# Reading a nanobody interface on an HPt domain

The target was an HPt (histidine phosphotransfer) domain-containing protein from Desulfobulbales, and the sequence used may be just one domain of it.

Target sequence: MSARQLSDRIRLFLCEQFQLTPDQVAEMMPNFIATLSVHMENLERSLAADDPLVIGKAGHTIKGALLNLGLTDYAELAYAIEKMGKGGDRSADYKALVANLRRLITPLIG

Starting nanobody sequence: QVQLVESGGGLVQAGGSLRLSCAASGSEKVIPFYGWYRQAPGKERELVAAIVNWTDFDYYADSVKGRFTISRDNAKNTVYLQMNSLKPEDTAVYYCAALFLDGPDAYWGQGTQVTVSS

Here is the predicted structure of the unmutated complex.
């Protein structure tokens, strides 16, 4: 999905769910994108901890941001990371799951 | 279920100050979006200020920047709107809203009247 398509999804969601005008969303959007980028970076850094709980907590944080932007399909990918991590699953391929999420949201956050 | 109760409205002279409070009950979860909206006679309801809890960003409408400050006390589950340098055009019913992402519904308070005389 392109950067424009993702931005349009987010804009429509925020206008309808939060009763915002397009101008208000445009003013807020750079902050939302920056926050999402920080959460993605933190999730990637969590892989170095070699601790499923740390990874799961970072997954929880980015899941919340994705839900707040109306990106529910992407939030489900983050939820899978959260659930496996918090459940202590040492057999899950966290690196692959995190890389897939990064790939999907890169058009939006760079 | 979330219940929101606004307080702190009243009559004040131009140049004065008021502090509105919005106490939230019925949720132990952090609410992702708190907003103060207002509706003046003959106008549509407009967002005045918001806390976007998952970011470091607070929103203010241009008409209130520098005069109004939104803040939150998480321990009391309460959101505040400090309104300084009030003008007659700030006269409106002020509503607190809490918005969740698990459905289309927003939770609104019943509103508190702010009247600024000059």
């Amino acid at each position: 999905m392109s950067a424009r398509q993702l931005s349009d999804r987010i804009r429509l969601f925020l206008c309808e769910q939060f009763q915002l005008t397009p101008d208000q969303v445009a003013e807020m959007m750079p902050n939302f994108i920056a926050t999402l980028s920080v959460h993605m970076e933190n999730l990637e850094r969590s892989l170095a901890a070699d601790d499923p709980l740390v990874i799961g907590k970072a997954g929880h944080t980015i899941k919340g941001a994705l839900l707040n932007l109306g990106l529910t399909d992407y939030a489900e990918l983050a939820y899978a990371i959260e659930k496996m991590g918090k459940g202590g699953d040492r057999s899950a391929d966290y690196k692959a799951l995190v890389a897939n999420l990064r790939r999907l949201i890169t058009p939006l956050i760079g | 279920q979330v219940q929101l109760v606004e307080s702190g409205g009243g009559l004040v002279q131009a140049g004065g100050s008021l502090r509105l409070s919005c106490a939230a009950s019925g949720s132990e979860k952090v609410i992702p979006f708190y907003g103060w909206y207002r509706q003046a006679p003959g106008k549509e309801r407009e967002l005045v200020a918001a806390i976007v809890n998952w970011t470091d960003f607070d929103y203010y409408a241009d008409s209130v920047k520098g005069r109004f400050t939104i803040s939150r006390d998480n321990a009391k589950n309460t959101v505040y709107l400090q309104m300084n340098s009030l003008k007659p055009e700030d006269t409106a019913v002020y509503y607190c809203a809490a918005l969740f992402l698990d459905g289309p519904d927003a939770y609104w308070g019943q509103g508190t009247q702010v009247t600024v005389s000059s």

The site was mostly helical. It combined hydrophobic target residues, including Phe18, Met28, Phe32, Leu67 and Leu69, with polar ones such as Gln19, Gln24, Glu27, Thr35 and Asn68. The nanobody met it with its three binding loops (CDR1, CDR2 and CDR3) and part of its framework. Numbering ran sequentially along each chain, without an antibody scheme.

All structures and effects on binding here were computed predictions, plausible estimates rather than measurements. Each mutant carried one replacement and was compared with the baseline, the best design up to that point.

## CDR2 beside target Met28 and Asn31

The nanobody's Phe57 lay against target Met28 and Asn31, and F57I exchanged its ring for a branched aliphatic side chain. This mutant ranked lower than the starting design. Its position on the target could not be modelled reliably, leaving no new contacts to read. Isoleucine is hydrophobic too, so the loss may have reflected shape.

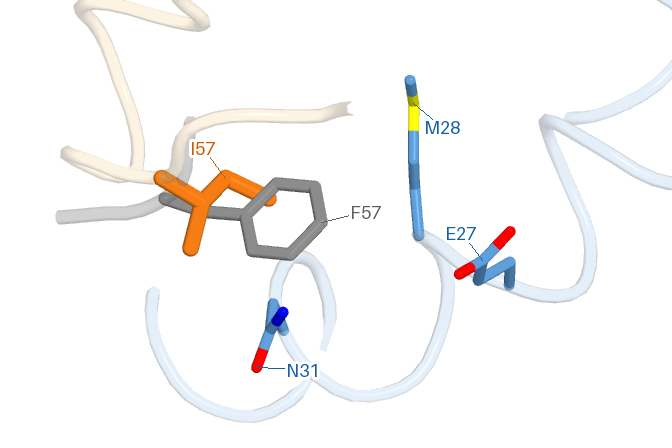
F57I is shown with target Glu27, Met28 and Asn31, with the old side chain gray, the new one orange and target residues blue. Each close-up shows one of several predicted models, with close polar atoms joined by dashes; the description keeps to bonds found in a majority of the models.

F57V put a smaller branched residue in place of the same ring. Predicted binding was much weaker, again without a dependable pose. Valine probably offered even less reach and surface than isoleucine.

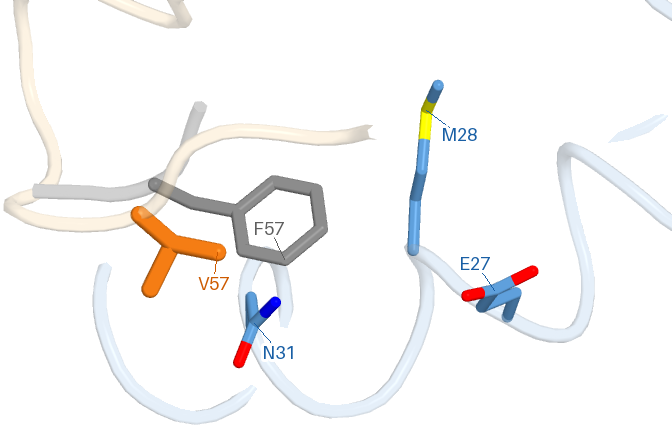
F57V is shown near target Glu27, Met28 and Asn31.

F57Y added a hydroxyl to the ring that touched Met28 and Asn31. The mutant ranked about level with the baseline, which kept Phe57. Tyrosine retained both contacts. Together, these replacements suggested that a flat aromatic face mattered here and the hydroxyl made little difference.

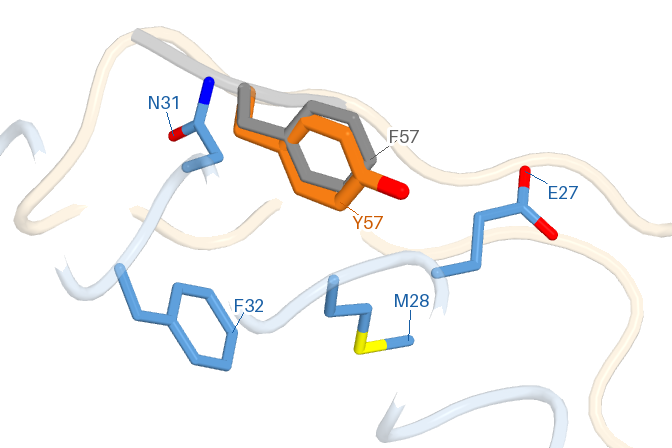
F57Y is shown with target Glu27, Met28, Asn31 and Phe32.

## CDR3 at target Phe18

L99F introduced a ring where the nanobody's Leu99 touched target Phe18. The mutant was predicted to bind far more tightly and became the baseline. Phe99 contacted both Phe18 and Gln19. Elsewhere, nanobody Phe33 reached target Leu20, while nanobody Trp108 lost its contact with Gln19. The broader side chain probably covered this patch more fully, pairing one aromatic ring with another.

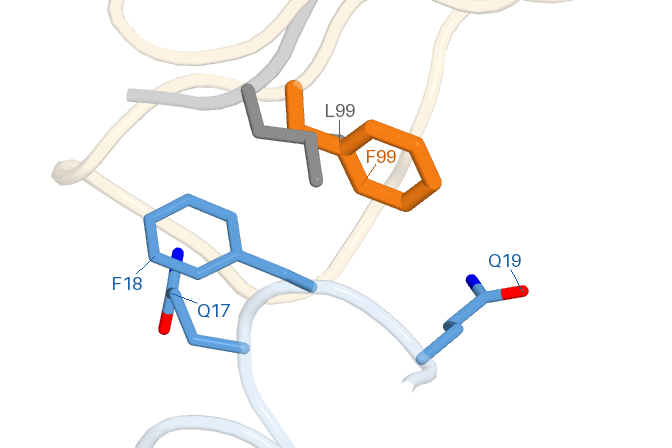
L99F is shown with target Gln17, Phe18 and Gln19.

## CDR2 along the target helices

In this baseline, the nanobody's Tyr59 rested on target Glu27 and Met28. Y59Q substituted a flexible polar side chain, and the mutant ranked far lower. No trustworthy pose emerged. Glutamine could still offer hydrogen bonds, but presumably could not replace the ring's broad surface.

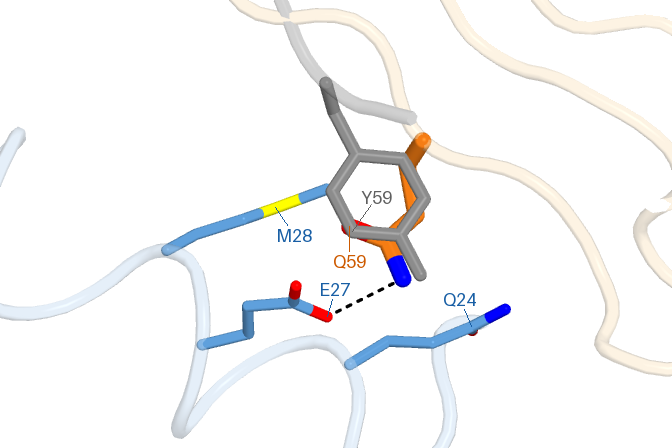
Y59Q is shown near target Gln24, Glu27 and Met28.

T55Q lengthened the nanobody's Thr55, which sat against target Phe32 and Thr35. Much weaker binding was predicted. The placement of the nanobody was uncertain, so any explanation was tentative: glutamine may have been too long for a space that suited compact threonine.

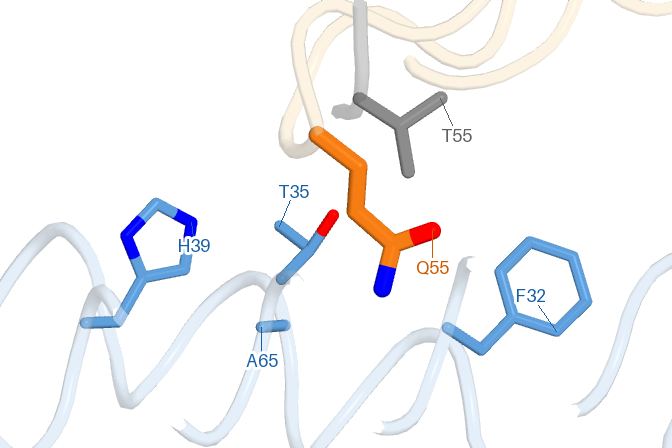
T55Q is shown with target Phe32, Thr35, His39 and Ala65.

The nanobody's Trp54 spanned target Phe32, Thr35, Ala65, Asn68 and Leu69, and W54G removed its side chain altogether. The mutant fell far below the baseline in rank and had no reliable pose. Losing the indole, tryptophan's large double ring, probably removed a bridge between target helices. Glycine may also have loosened the loop.

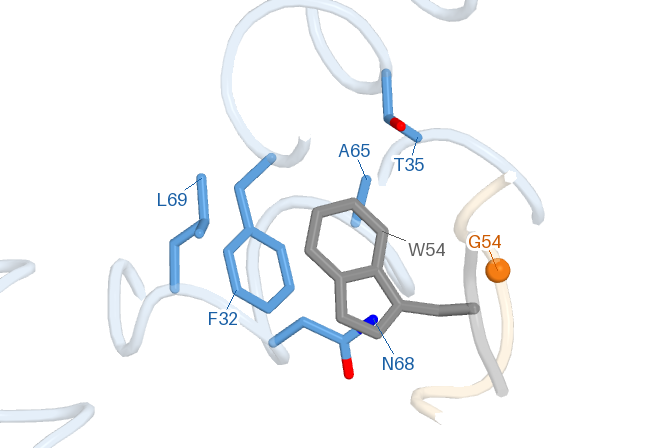
W54G is shown with target Phe32, Thr35, Ala65, Asn68 and Leu69.

W54A left a methyl group where the indole had spanned those residues. It too was predicted to bind far more weakly, with no settled pose. Alanine restrains a backbone more than glycine does, so missing bulk seemed a better explanation than flexibility alone.

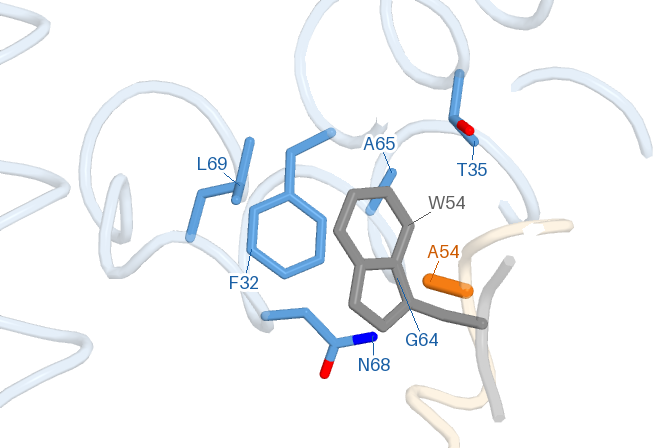
W54A is shown with target Phe32, Thr35, Gly64, Ala65, Asn68 and Leu69.

## CDR1 at target Phe18 and Leu20

F33I replaced the nanobody's Phe33, which touched target Phe18 and Leu20. This mutant ranked lower. Ile33 kept Phe18 but lost Leu20, and nanobody Pro32 came against Phe18. Hydrogen bonds also appeared from nanobody Thr55 to target Thr35 and from the backbone of nanobody Leu101 to target Gln17. Added contacts thus did not guarantee a higher rank, and they left this drop unexplained.

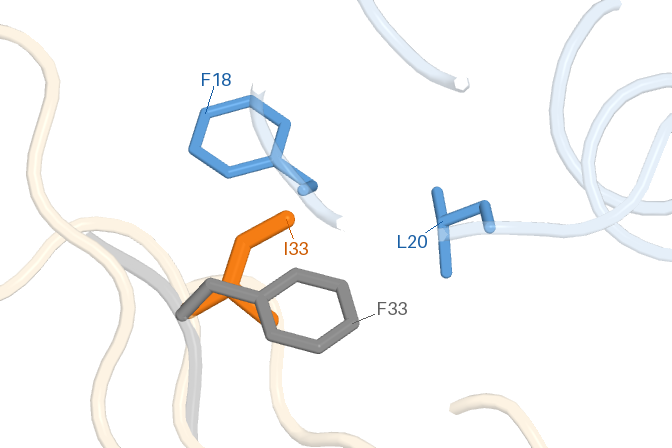
F33I is shown with target Phe18 and Leu20.

F33M placed an unbranched, sulfur-containing side chain at the same position beside Phe18 and Leu20. Tighter binding was predicted, and Met33 joined Phe99 in the baseline. Like isoleucine, methionine kept Phe18, lost Leu20 and let Pro32 touch Phe18, so those changes could not account for the opposite outcomes. Its flexible chain may have fitted around Phe18 better than either a rigid ring or a residue branched near the backbone.

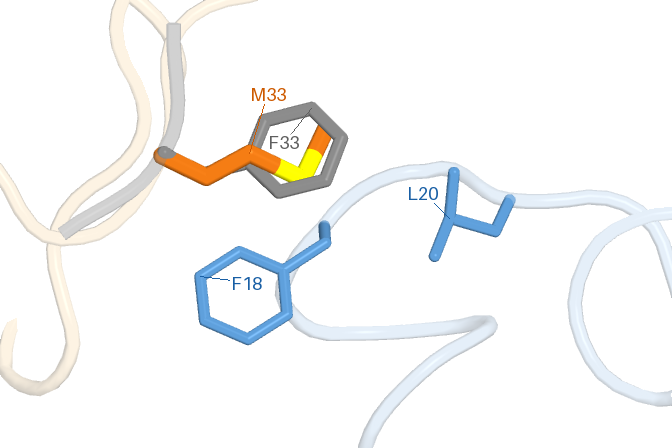
F33M is shown with target Phe18 and Leu20.

## CDR2 between target Phe32 and Asn68

W54A was next made in the Met33 baseline, where Trp54 still reached from target Phe32 and Thr35 to Ala65, Asn68 and Leu69. The mutant ranked far lower. Ala54 touched target Gly64 and made a backbone hydrogen bond to His39. Nanobody Val52 and the Asn53 backbone engaged target Asn68, but nanobody Leu47, Thr55 and Leu101 lost contact with Gln24, Thr35 and Asn68, respectively. The interface appeared to have shifted without making up for the indole.

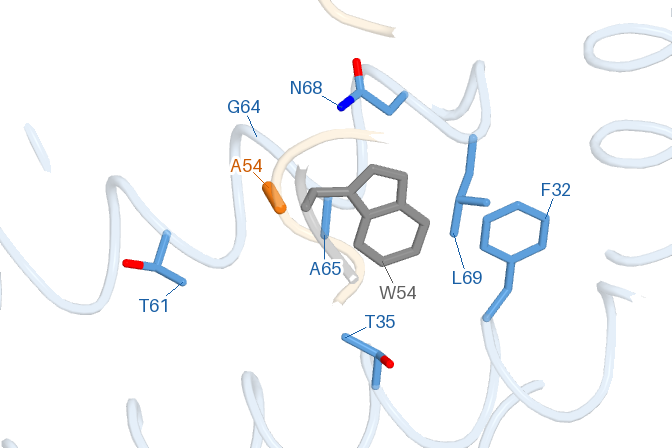
W54A is shown with target Phe32, Thr35, Thr61, Gly64, Ala65, Asn68 and Leu69.

## CDR3 beside target Gln19

The nanobody's Ala106 only grazed target Gln19, and A106Q extended it with a polar amide. The mutant was predicted to bind much more weakly. Gln106 did pack against Gln19, and nanobody Thr55 gained a hydrogen bond to target Thr35. These contacts did not explain the loss, though crowding near Phe99 was one possibility.

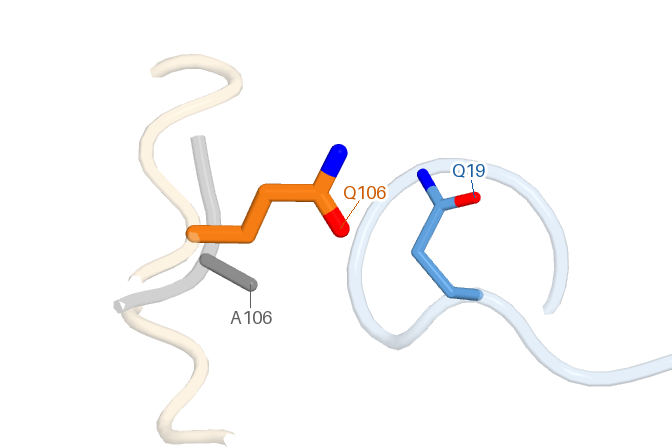
A106Q is shown beside target Gln19.

## CDR2 over target Gln24, Glu27 and Met28

Y59L exchanged the nanobody's Tyr59, now lying across target Gln24, Glu27 and Met28, for leucine. The ranking dropped sharply. Leu59 kept the same partners, but nanobody Val52 lost target Phe32, and Trp54 lost Thr35 and Ala65 while gaining Phe18. Nanobody Phe57 also reached Glu27. Since neither glutamine nor leucine could stand in for it, tyrosine may have helped seat the whole loop.

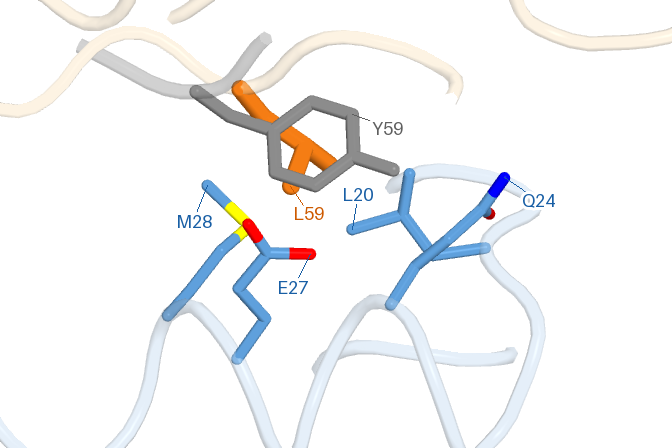
Y59L is shown with target Leu20, Gln24, Glu27 and Met28.

## CDR3 over target Phe18 and Gln19

F99P put proline in place of the nanobody's Phe99, which covered target Phe18 and Gln19. Predicted binding weakened greatly. Pro99 retained only Phe18, nanobody Pro32 lost Phe18, and nanobody Leu101 left target Leu67 and Asn68. Hydrogen bonds appeared from nanobody Tyr37 to the Phe18 backbone and from Thr55 to target Thr35. Proline's small surface and constrained backbone probably both reduced coverage and reshaped CDR3.

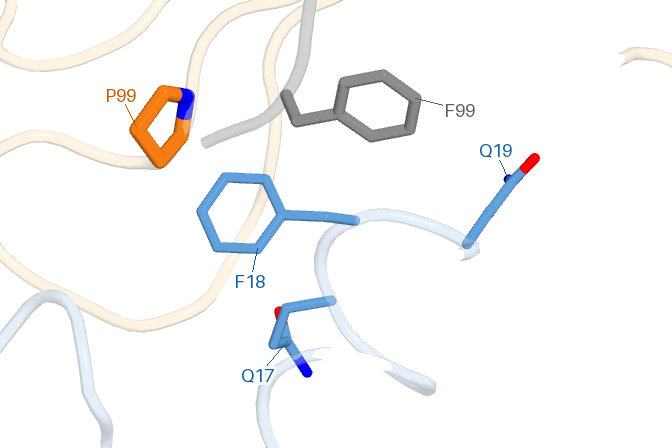
F99P is shown with target Gln17, Phe18 and Gln19.

## CDR2 around target Phe32

V52F enlarged the nanobody's Val52, which touched target Phe32. This mutant ranked higher and became the baseline. Phe52 kept Phe32 and also reached Met28, while nanobody Thr55 formed a hydrogen bond to target Thr35. That bond had appeared in lower-ranked mutants too, so fuller hydrophobic packing was the likelier reason for the gain.

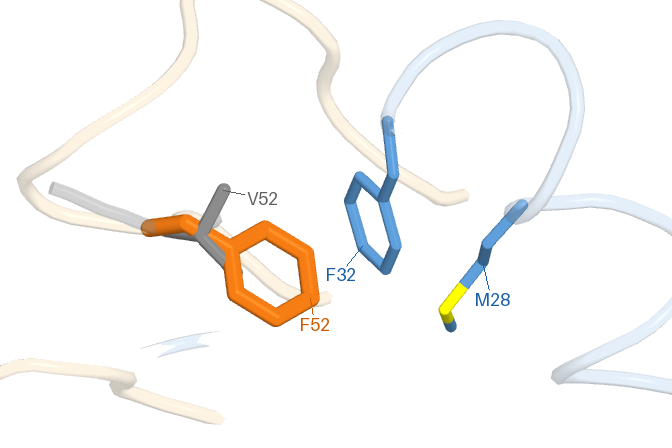
V52F is shown with target Met28 and Phe32.

W54L tested a medium-sized hydrophobic residue where Trp54 contacted target Phe32, Thr35, Ala65, Asn68 and Leu69. Far weaker binding was predicted. Leu54 merely brushed Thr35, His39, Ala65 and Asn68, and nanobody Phe52 picked up target Phe18. Hydrophobicity apparently did not suffice without the indole's size and flat shape.

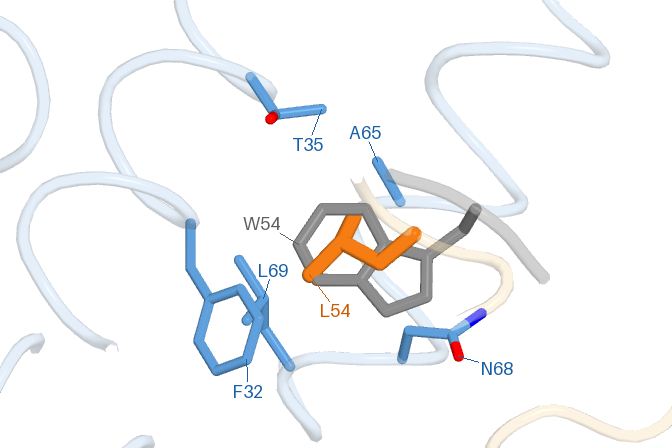
W54L is shown with target Phe32, Thr35, Ala65, Asn68 and Leu69.

## CDR3 near target Gln17

P104L replaced the nanobody's Pro104, which made only glancing contact with target Gln17 and Gln19. The ranking was essentially unchanged, and the baseline kept proline. Leu104 lay against target Glu16 and Gln17, and nanobody Met33 reached target Leu20. A leucine resting on polar residues at the rim probably had little to gain.

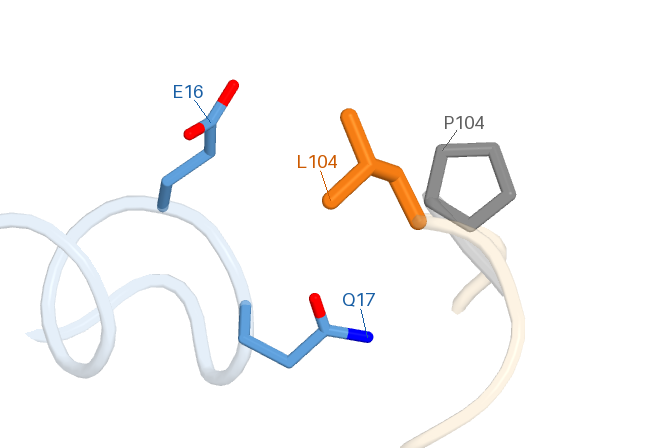
P104L is shown with target Glu16 and Gln17.

## CDR2 facing target Ala65 and Leu69

With Phe52 in place, W54A again removed the indole from target Phe32, Thr35, Ala65, Asn68 and Leu69. The mutant ranked lower, though by a smaller margin than in the earlier backgrounds. The backbones of Ala54 and Asn53 hydrogen-bonded to target His39 and Asn68, respectively, while nanobody Phe52 gained Phe18 and Phe57 gained Phe32. Thr55 lost its hydrogen bond to Thr35, and Leu101 lost Asn68. The neighboring rings may have partly compensated, but the baseline kept Trp54.

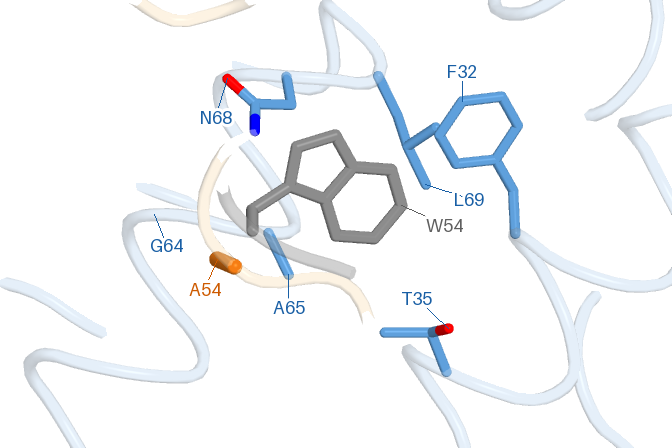
W54A is shown with target Phe32, Thr35, Gly64, Ala65, Asn68 and Leu69.

## What the target wanted from a binder

The best design combined L99F, F33M and V52F. It ranked far above the starting nanobody, and its interface was predicted with confidence.

Final nanobody sequence: QVQLVESGGGLVQAGGSLRLSCAASGSEKVIPMYGWYRQAPGKERELVAAIFNWTDFDYYADSVKGRFTISRDNAKNTVYLQMNSLKPEDTAVYYCAAFFLDGPDAYWGQGTQVTVSS

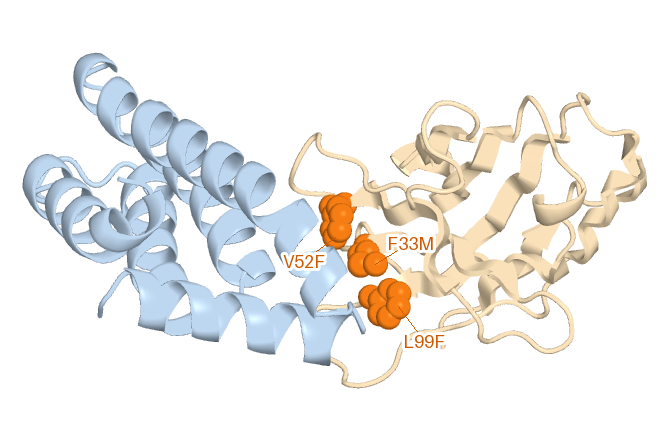
The whole final complex is shown with the target pale blue, the nanobody pale orange and the side chains that differ from the start as orange spheres.

The predictions favored an aromatic-rich CDR2. Nanobody Trp54 bridged the target's Phe32 and Thr35 to its Ala65, Asn68 and Leu69, and every smaller replacement ranked lower. Around it, they favored phenylalanine at 52 against Met28 and Phe32, compact threonine at 55 beside Thr35, phenylalanine or tyrosine at 57 over Met28 and Asn31, and tyrosine at 59 across Gln24, Glu27 and Met28.

At target Phe18, they favored an aromatic residue at nanobody position 99 and flexible methionine at 33. Other contacts went untested, including nanobody Leu101 against target Phe13, Leu67 and Asn68, and CDR3 backbone hydrogen bonds to Gln17. Target Glu27 formed a salt bridge with nanobody Lys65 but also lay near the like-charged Asp62, and neither residue was varied.

The predictions argued against giving up the CDR2 rings, and against glutamine at 55 or 106, isoleucine at 33 and proline at 99. Overall, they favored side chains shaped to cover the target's Phe18, Met28 and Phe32, while extra contacts at the polar rim brought no predicted benefit.